# Fitting a nanobody to an archaeal aspartyl protease

How does a protein grip a surface where oily and charged groups lie side by side? Hydrophobic side chains favor burial, while charges give up water reluctantly unless they find a partner. Our target, an archaeal aspartyl protease, poses this problem across a patch of strands and loops. All structures here are computed, so read every effect on binding as a prediction rather than a measurement.

Target sequence: MSRGIKLMGLTYVKIVVENPIKLLKEEVELLVDTGATLPWIPKKILEKIDLEPIGRKKFKTISGESIERDISFARVRYREAEAIVEVVMGEEGDSAVLGIVALESMGYRVNPVTGELEYIGLLAL

Starting nanobody: QVQLVESGGALVQPGGSLRLSCAASGFTISTGILRWYRQAPGKEREWVAGMLAGGIMTSYEDSVKGRFTISRDDARNTVYLQMNSLKPEDTAVYYCNVYEDKNYWGQGTQVTVSS

Backbone model:
Amino acid sequence: MSRGIKLMGLTYVKIVVENPIKLLKEEVELLVDTGATLPWIPKKILEKIDLEPIGRKKFKTISGESIERDISFARVRYREAEAIVEVVMGEEGDSAVLGIVALESMGYRVNPVTGELEYIGLLAL
Amino acid sequence: QVQLVESGGALVQPGGSLRLSCAASGFTISTGILRWYRQAPGKEREWVAGMLAGGIMTSYEDSVKGRFTISRDDARNTVYLQMNSLKPEDTAVYYCNVYEDKNYWGQGTQVTVSS
Repeated sequence: MSRGIKLMGLTYVKIVVENPIKLLKEEVELLVDTGATLPWIPKKILEKIDLEPIGRKKFKTISGESIERDISFARVRYREAEAIVEVVMGEEGDSAVLGIVALESMGYRVNPVTGELEYIGLLAL
Repeated sequence: QVQLVESGGALVQPGGSLRLSCAASGFTISTGILRWYRQAPGKEREWVAGMLAGGIMTSYEDSVKGRFTISRDDARNTVYLQMNSLKPEDTAVYYCNVYEDKNYWGQGTQVTVSS
């Protein structure tokens, strides 16, 4: 562990993704990636739940390349938590990741020692 | 208690337009998932259109895309279905549906498209 934080970040979770209007749902395994803002969910999975794109966004890859992807909104569920979040409709070759917005919207963080998701709740309003 | 009251159903000619209303009481529509369904005689109820809470996403059944528009008026706590270019196959009882913690249904309003 003395070689740094890189050894702590590789956590996969199964989440339920749901079309928030039609209520069709699928289970998907996502890499927990706090370096990603939005969740990236395979388009093939989202098509099974009839999730339609509502717009497109540009993203920069690690190599600096600019790419465009369809986006939509989906309900994501993990254990007893859920949130409706913007999702990127991932194309073939994209990583399937659960980003920081979905994690925090469900009240979770990554435990830096164990790499597991830890429920910490939402801010009181 | 939640109550949904549809109105605006009528007899119209093919090619005509009609706007359905669904007035909600007992909750604020901005927090619910809003949907329209329809049921023709002898057929199963089918989903027509829906709107996510806050109005950030809408979706339509393929046969009504480009002809029907779901919308909302938060000040009047009402959701609408604007139906244009009506066809005889659009003849049905139209139901308003709202999902919060469970599904709530209106009583329905009859739309008939006929010459």

Numbering runs sequentially along each chain and follows no antibody scheme. At first, the binder's CDR2 loop supplies most of the contact: Leu52, Ile56, Met57 and Ser59 together cover target Pro20, Ile21, Ile54, Phe73 and Ile84. From the framework, Trp47 rests against target Ile21 and Lys22, and Lys65 pairs with target Glu52.

Each step changes the binder and is judged against the baseline, the best design so far.

## T58N

What does T58N do in CDR2? It is predicted to be damaging. Binder Thr58 only grazes target Ile21, and with asparagine there the complex cannot be modeled reliably. Threonine's branched shape may support the local backbone, but that is an inference. The starting design remains the baseline.

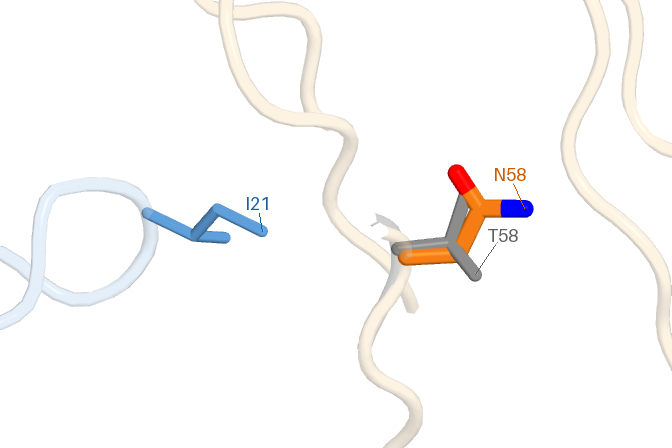
T58N near target Ile21, with the variant laid onto the earlier pose, the old side chain gray, the new one orange and target residues blue. Dashes in these pictures mark polar contacts in a single prediction; the text goes by what most predictions agree on, which may be fewer bonds.

## G54I/Y99E

What happens when G54I in CDR2 accompanies Y99E in CDR3? The pair is predicted to be highly advantageous and becomes the baseline. Neither original residue has a stable contact. Now binder Ile54 brushes target Phe73, and binder Glu99 forms a salt bridge with target Arg75.

In CDR1, Ile33 reaches target Ile84, and Arg35 hydrogen-bonds to the backbone of target Pro20 while coming close to target Arg75. Glu99 may offset the repulsion between these arginines, though this step alone cannot divide the credit between the substitutions.

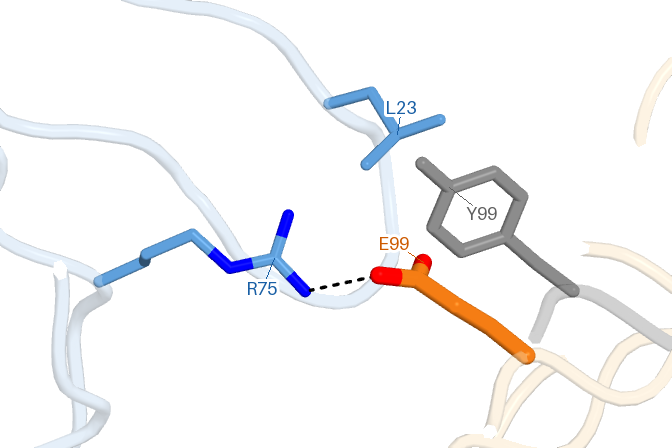
Y99E with target Leu23 and Arg75.

## G55A

How does G55A, the addition of one methyl group, fare? It is expected to help, and we carry it forward. Binder Gly55 has no lasting contact, whereas alanine lies against target Phe73. Covering part of that aromatic ring apparently outweighs the contact lost between binder Leu52 and target Pro20.

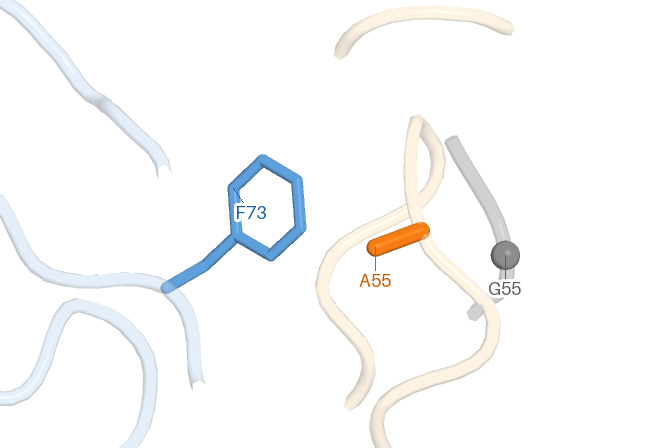
G55A with target Phe73.

## T28S/E99Y

What about T28S in CDR1 together with E99Y? This combination is expected to hurt badly, so the baseline stands. Binder position 28 stays off the target with either side chain. Glu99 bridges to target Arg75, despite lying near the like-charged target Glu82, but tyrosine only skims that arginine. Binder Ile33 also loses target Ile21 and Ile84. The missing charge is the natural suspect, although two things have changed.

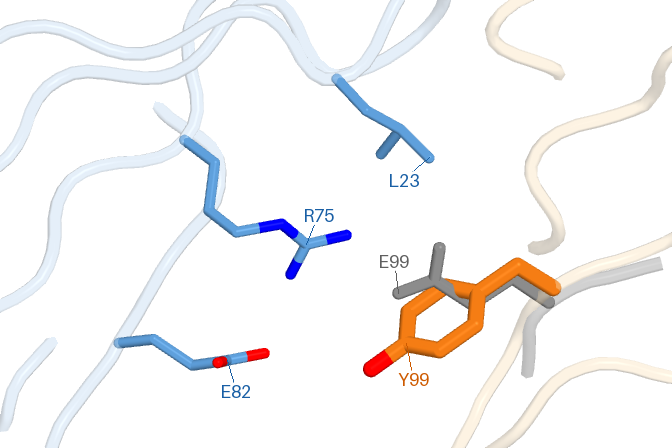
E99Y with target Leu23, Arg75 and Glu82.

## E99L

What does E99L, which swaps the acid for a hydrocarbon, bring? The substitution is predicted to be severely damaging and is dropped. No dependable pose emerges, so we cannot describe new contacts. Leucine is roughly as large as glutamate but cannot pair with target Arg75, which suggests that filling the space is insufficient.

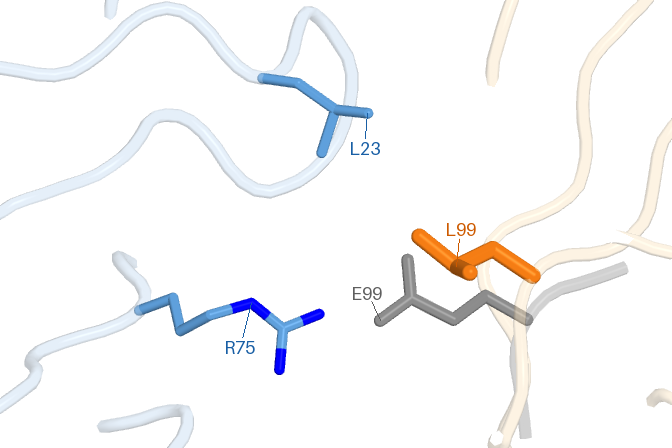
E99L with target Leu23 and Arg75.

## K102R

Does K102R in CDR3 make a difference? It is predicted to be tolerated, with no clear gain. The positive charge is preserved, and neither side chain holds a contact with the target. The baseline keeps Lys102.

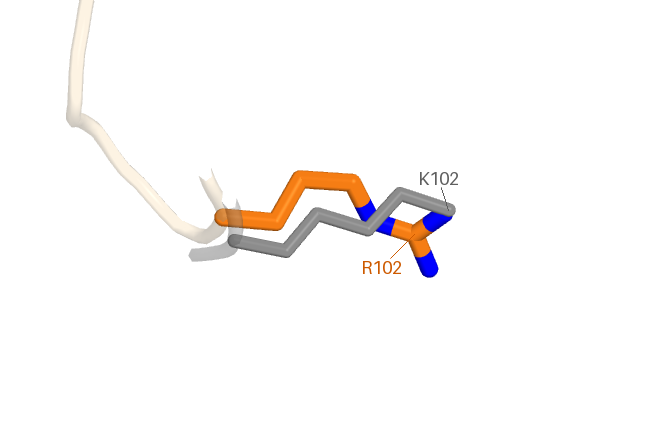
K102R, with no target residue near enough to draw.

## E100L

And E100L, at the next glutamate along CDR3? The expected effect is neutral, so Glu100 stays. Neither residue engages the target, although binder Ser59 picks up target Lys22. The exchange that is so costly at position 99 thus passes unnoticed next door, presumably because this acid has no target partner to lose.

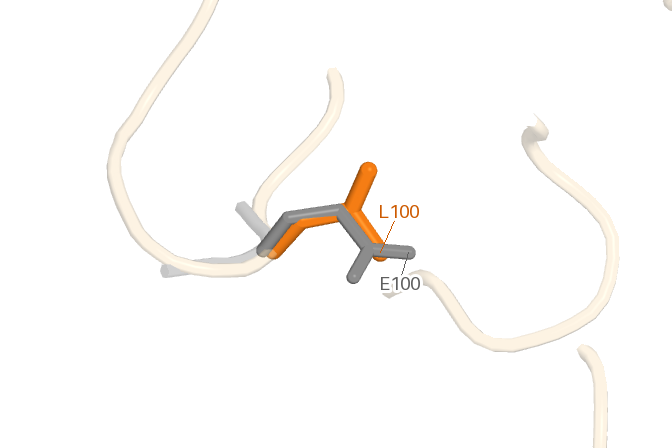
E100L, with no target residue in drawing range.

## G50N/I56L

Where does G50N/I56L take CDR2? It is expected to hurt considerably, and neither substitution is kept. Binder Gly50 just brushes target Ile21, while asparagine presses against it and hydrogen-bonds to its backbone. Binder position 56 is by now out of steady contact, as isoleucine or leucine.

Binder Ile54 settles against target Phe73 and Ser59 meets target Lys22. However, binder Arg35 loses its hydrogen bonds to the backbone of target Pro20 and Ile21, and Ile33 loses target Ile21. Asn50 may win its bond at its neighbors' expense, though Leu56 could share responsibility.

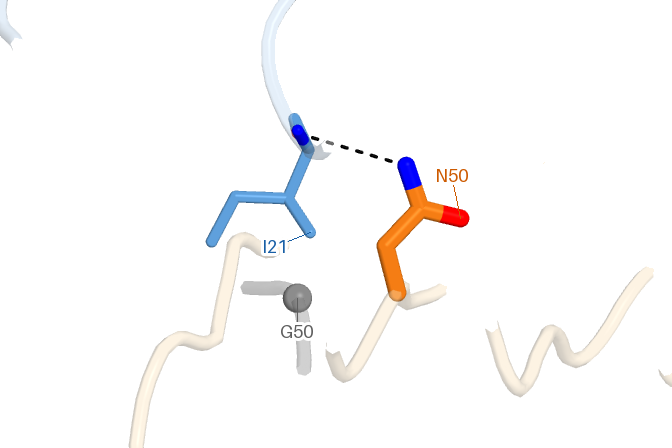
G50N with target Ile21.

## E99Y

What does E99Y do by itself? Restoring the original tyrosine is predicted to be strongly damaging, and the baseline holds. The salt bridge to target Arg75 shrinks to a glancing touch. Binder Ile33 loses target Ile21, while Ser59 gains target Lys22.

So T28S is not needed to explain the earlier loss. Because binder Ile54 is still present, we can also infer that Glu99 supplies much of the benefit of G54I/Y99E.

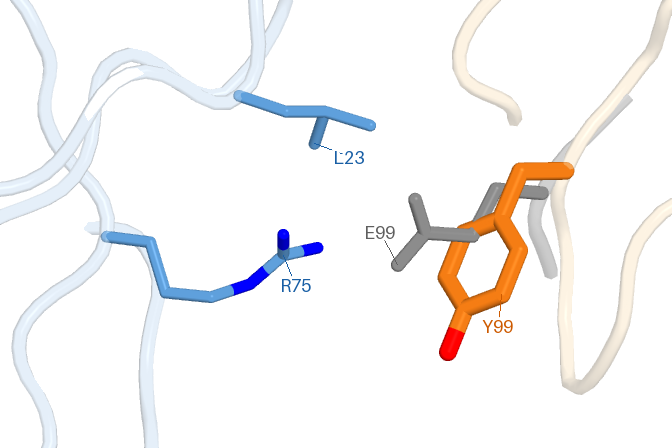
E99Y with target Leu23 and Arg75.

## T58S/E99A

How do the two smaller side chains of T58S/E99A perform? Together they are expected to hurt greatly and are set aside. Binder Ser58 grazes target Ile21 just as threonine does, but Ala99 makes no stable contact. Again binder Ile33 loses target Ile21 and Ser59 gains target Lys22. Serine's effect is not isolated, yet the result fits the pattern that every uncharged replacement of Glu99 fares poorly.

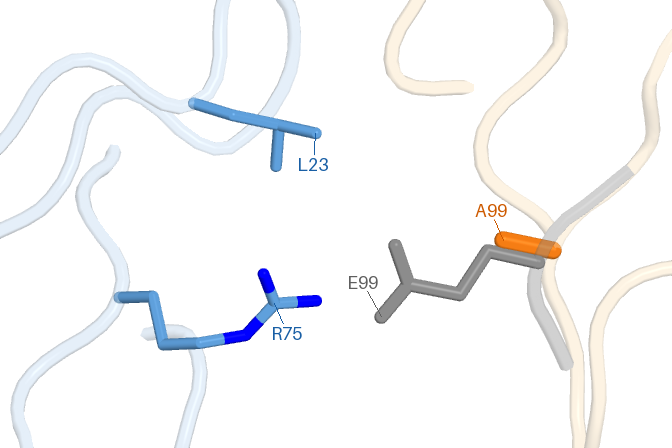
E99A with target Leu23 and Arg75.

## I33Y

What follows when I33Y puts an aromatic ring into CDR1? A heavily damaging effect is predicted, so Ile33 stays. Isoleucine nestles among target Pro20, Ile21 and Ile84. With tyrosine the nanobody adopts a different pose, and the ring meets target Ile21 and Ile54. The original niche seems to suit a compact aliphatic group better than a long ring with a polar tip.

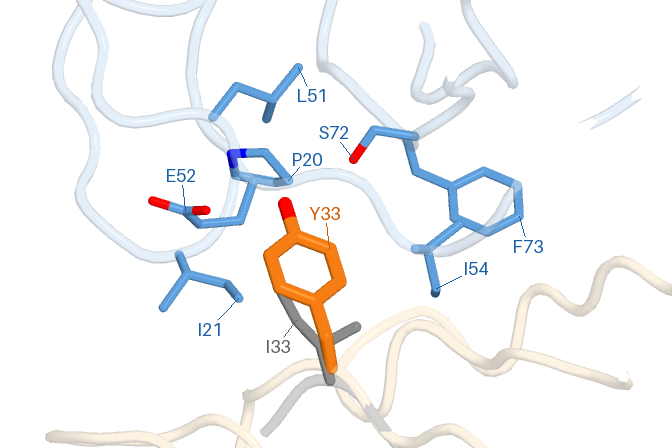
I33Y with target Pro20, Ile21, Leu51, Glu52, Ile54, Ser72 and Phe73, the old binder laid onto the new pose.

## G50Q

What is the effect of G50Q, with no accompanying substitution? It is expected to hurt sharply and is discarded. Glycine sits just within reach of target Ile21, and glutamine leaves the complex without a trustworthy model. Crowding is a plausible reason, consistent with the disturbance around Asn50.

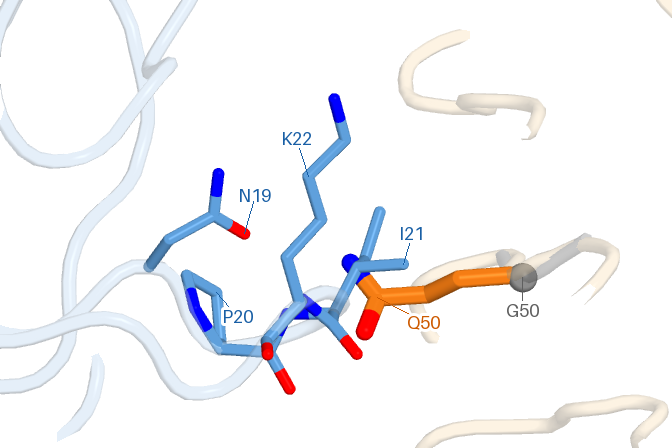
G50Q with target Asn19, Pro20, Ile21 and Lys22, the variant laid onto the earlier pose.

## R35F

How does R35F, which removes a positive charge from CDR1, turn out? It is predicted to be very damaging, and Arg35 is retained. Although close to target Arg75, this arginine hydrogen-bonds to the backbone of target Pro20 and Ile21 and leans on target Leu23. Phenylalanine keeps only a nonpolar contact, with target Ile21.

Binder Ile33 and Leu52 also lose target Ile21, and Met57 loses target Pro20. Binder Trp47 gains a hydrogen bond to the target Ile21 backbone, while Ser59 and the like-charged Lys65 approach target Lys22. Arginine's backbone bonds appear to be worth more than the repulsion they bring.

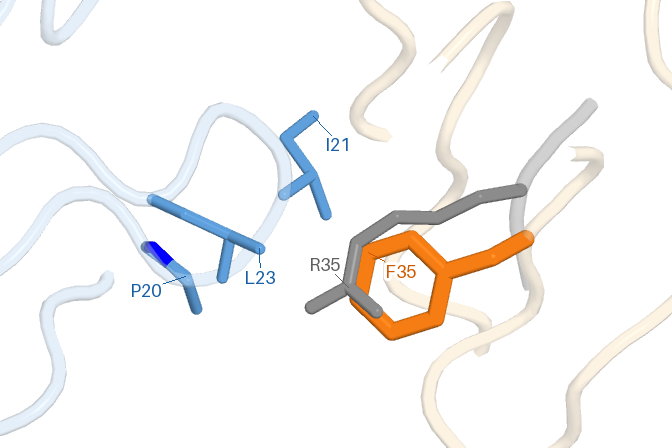
R35F with target Pro20, Ile21 and Leu23.

## S59Y

What does the larger side chain of S59Y do? It is predicted to be tolerated but no better, leaving the baseline unchanged. Binder Ser59 touches target Ile21. Tyrosine extends over target Lys22 and Glu52 as well and hydrogen-bonds to the backbone of target Asp50 and Glu52, while binder Met57 loses target Pro20. That loss, or the cost of displacing water, may cancel the additions.

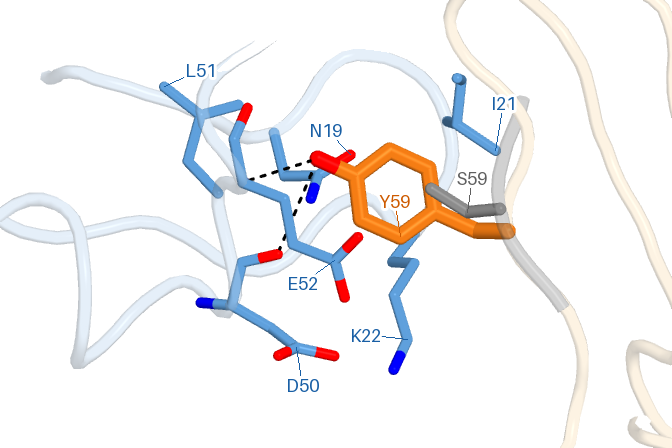
S59Y with target Asn19, Ile21, Lys22, Asp50, Leu51 and Glu52.

## G50R

What happens with G50R, which introduces a long, charged side chain? We expect it to hurt severely, and Gly50 remains. The light contact with target Ile21 gives way to a complex whose arrangement is uncertain. Since uncharged glutamine behaves similarly, lack of room is a simpler explanation than charge.

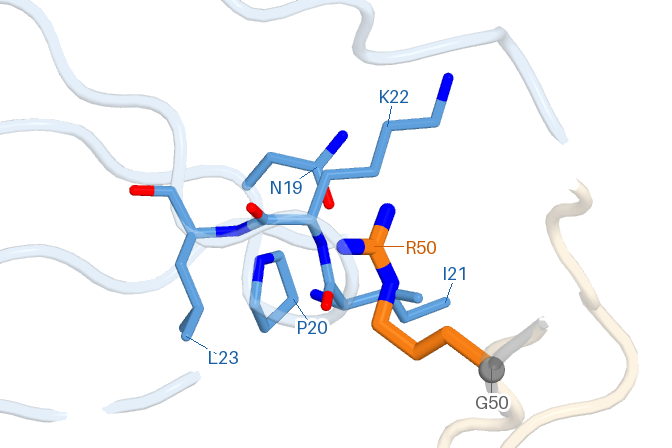
G50R with target Asn19, Pro20, Ile21, Lys22 and Leu23, the variant laid onto the earlier pose.

## I56V

Does trimming a carbon through I56V matter? The prediction is essentially no change, and the baseline stays. Both side chains are branched and hydrophobic, and neither holds a contact with the target.

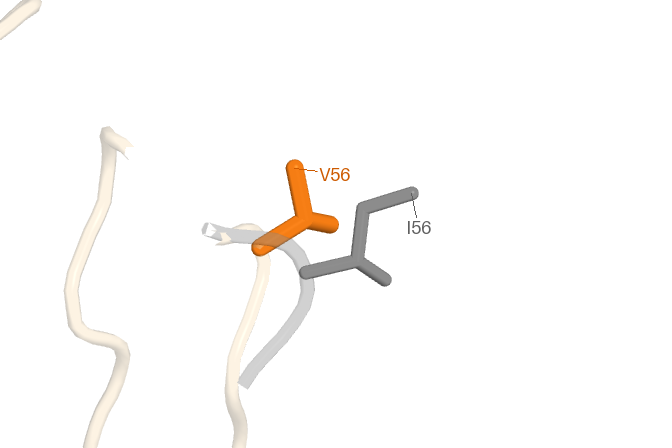
I56V, with no target residue close enough to show.

## I56D

What about an acid at that position, I56D? It is predicted to be advantageous and becomes the baseline. Like isoleucine, aspartate makes no steady target contact. Binder Ser59 gains target Lys22, but it also does so in neutral and damaging variants, so the contacts do not explain the improvement. Aspartate may favor the loop's shape or suit a position exposed to water.

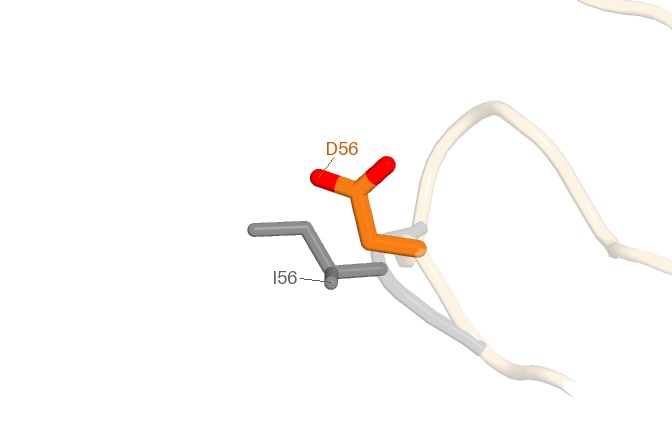
I56D, with no target residue nearby to draw.

## The resulting design

The best design carries G54I/G55A/I56D/Y99E. It is predicted to bind far better than the starting nanobody, and its interface is modeled with confidence.

Final sequence: QVQLVESGGALVQPGGSLRLSCAASGFTISTGILRWYRQAPGKEREWVAGMLAIADMTSYEDSVKGRFTISRDDARNTVYLQMNSLKPEDTAVYYCNVEEDKNYWGQGTQVTVSS

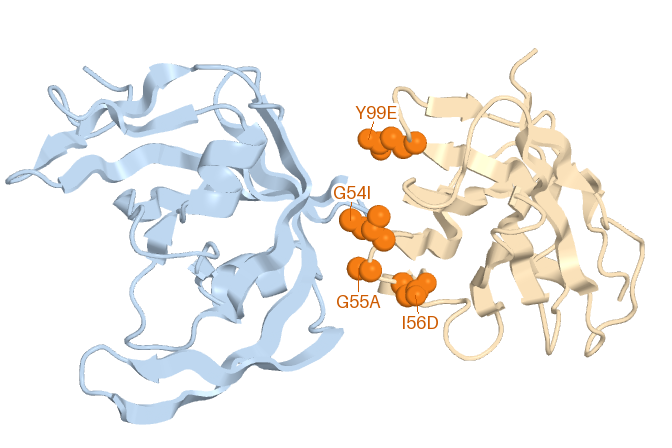
The whole final complex, with the target pale blue, the binder pale orange and side chains that differ from the start as orange spheres.

## What this target wants

The predictions favor a hydrophobic cover with well-placed polar anchors. Binder Ile33, Leu52 and Met57 share the surface formed by target Pro20, Ile21, Ile54, Phe73 and Ile84, with a compact aliphatic side chain preferred at position 33 and alanine at 55 adding contact with Phe73. Binder Trp47 and Ser59 cover target Ile21 and Lys22. The anchors are binder Glu99, whose negative charge meets target Arg75, and binder Arg35, which donates hydrogen bonds to the backbone of target Pro20 and Ile21.

On the binder, the models argue against uncharged residues at 99, phenylalanine at 35, tyrosine at 33 and asparagine at 58. They favor leaving glycine at 50 and placing aspartate at 56, while positions 59, 100 and 102 accept the replacements tried. Above all, they favor preserving both anchors, even though each lies near a like charge.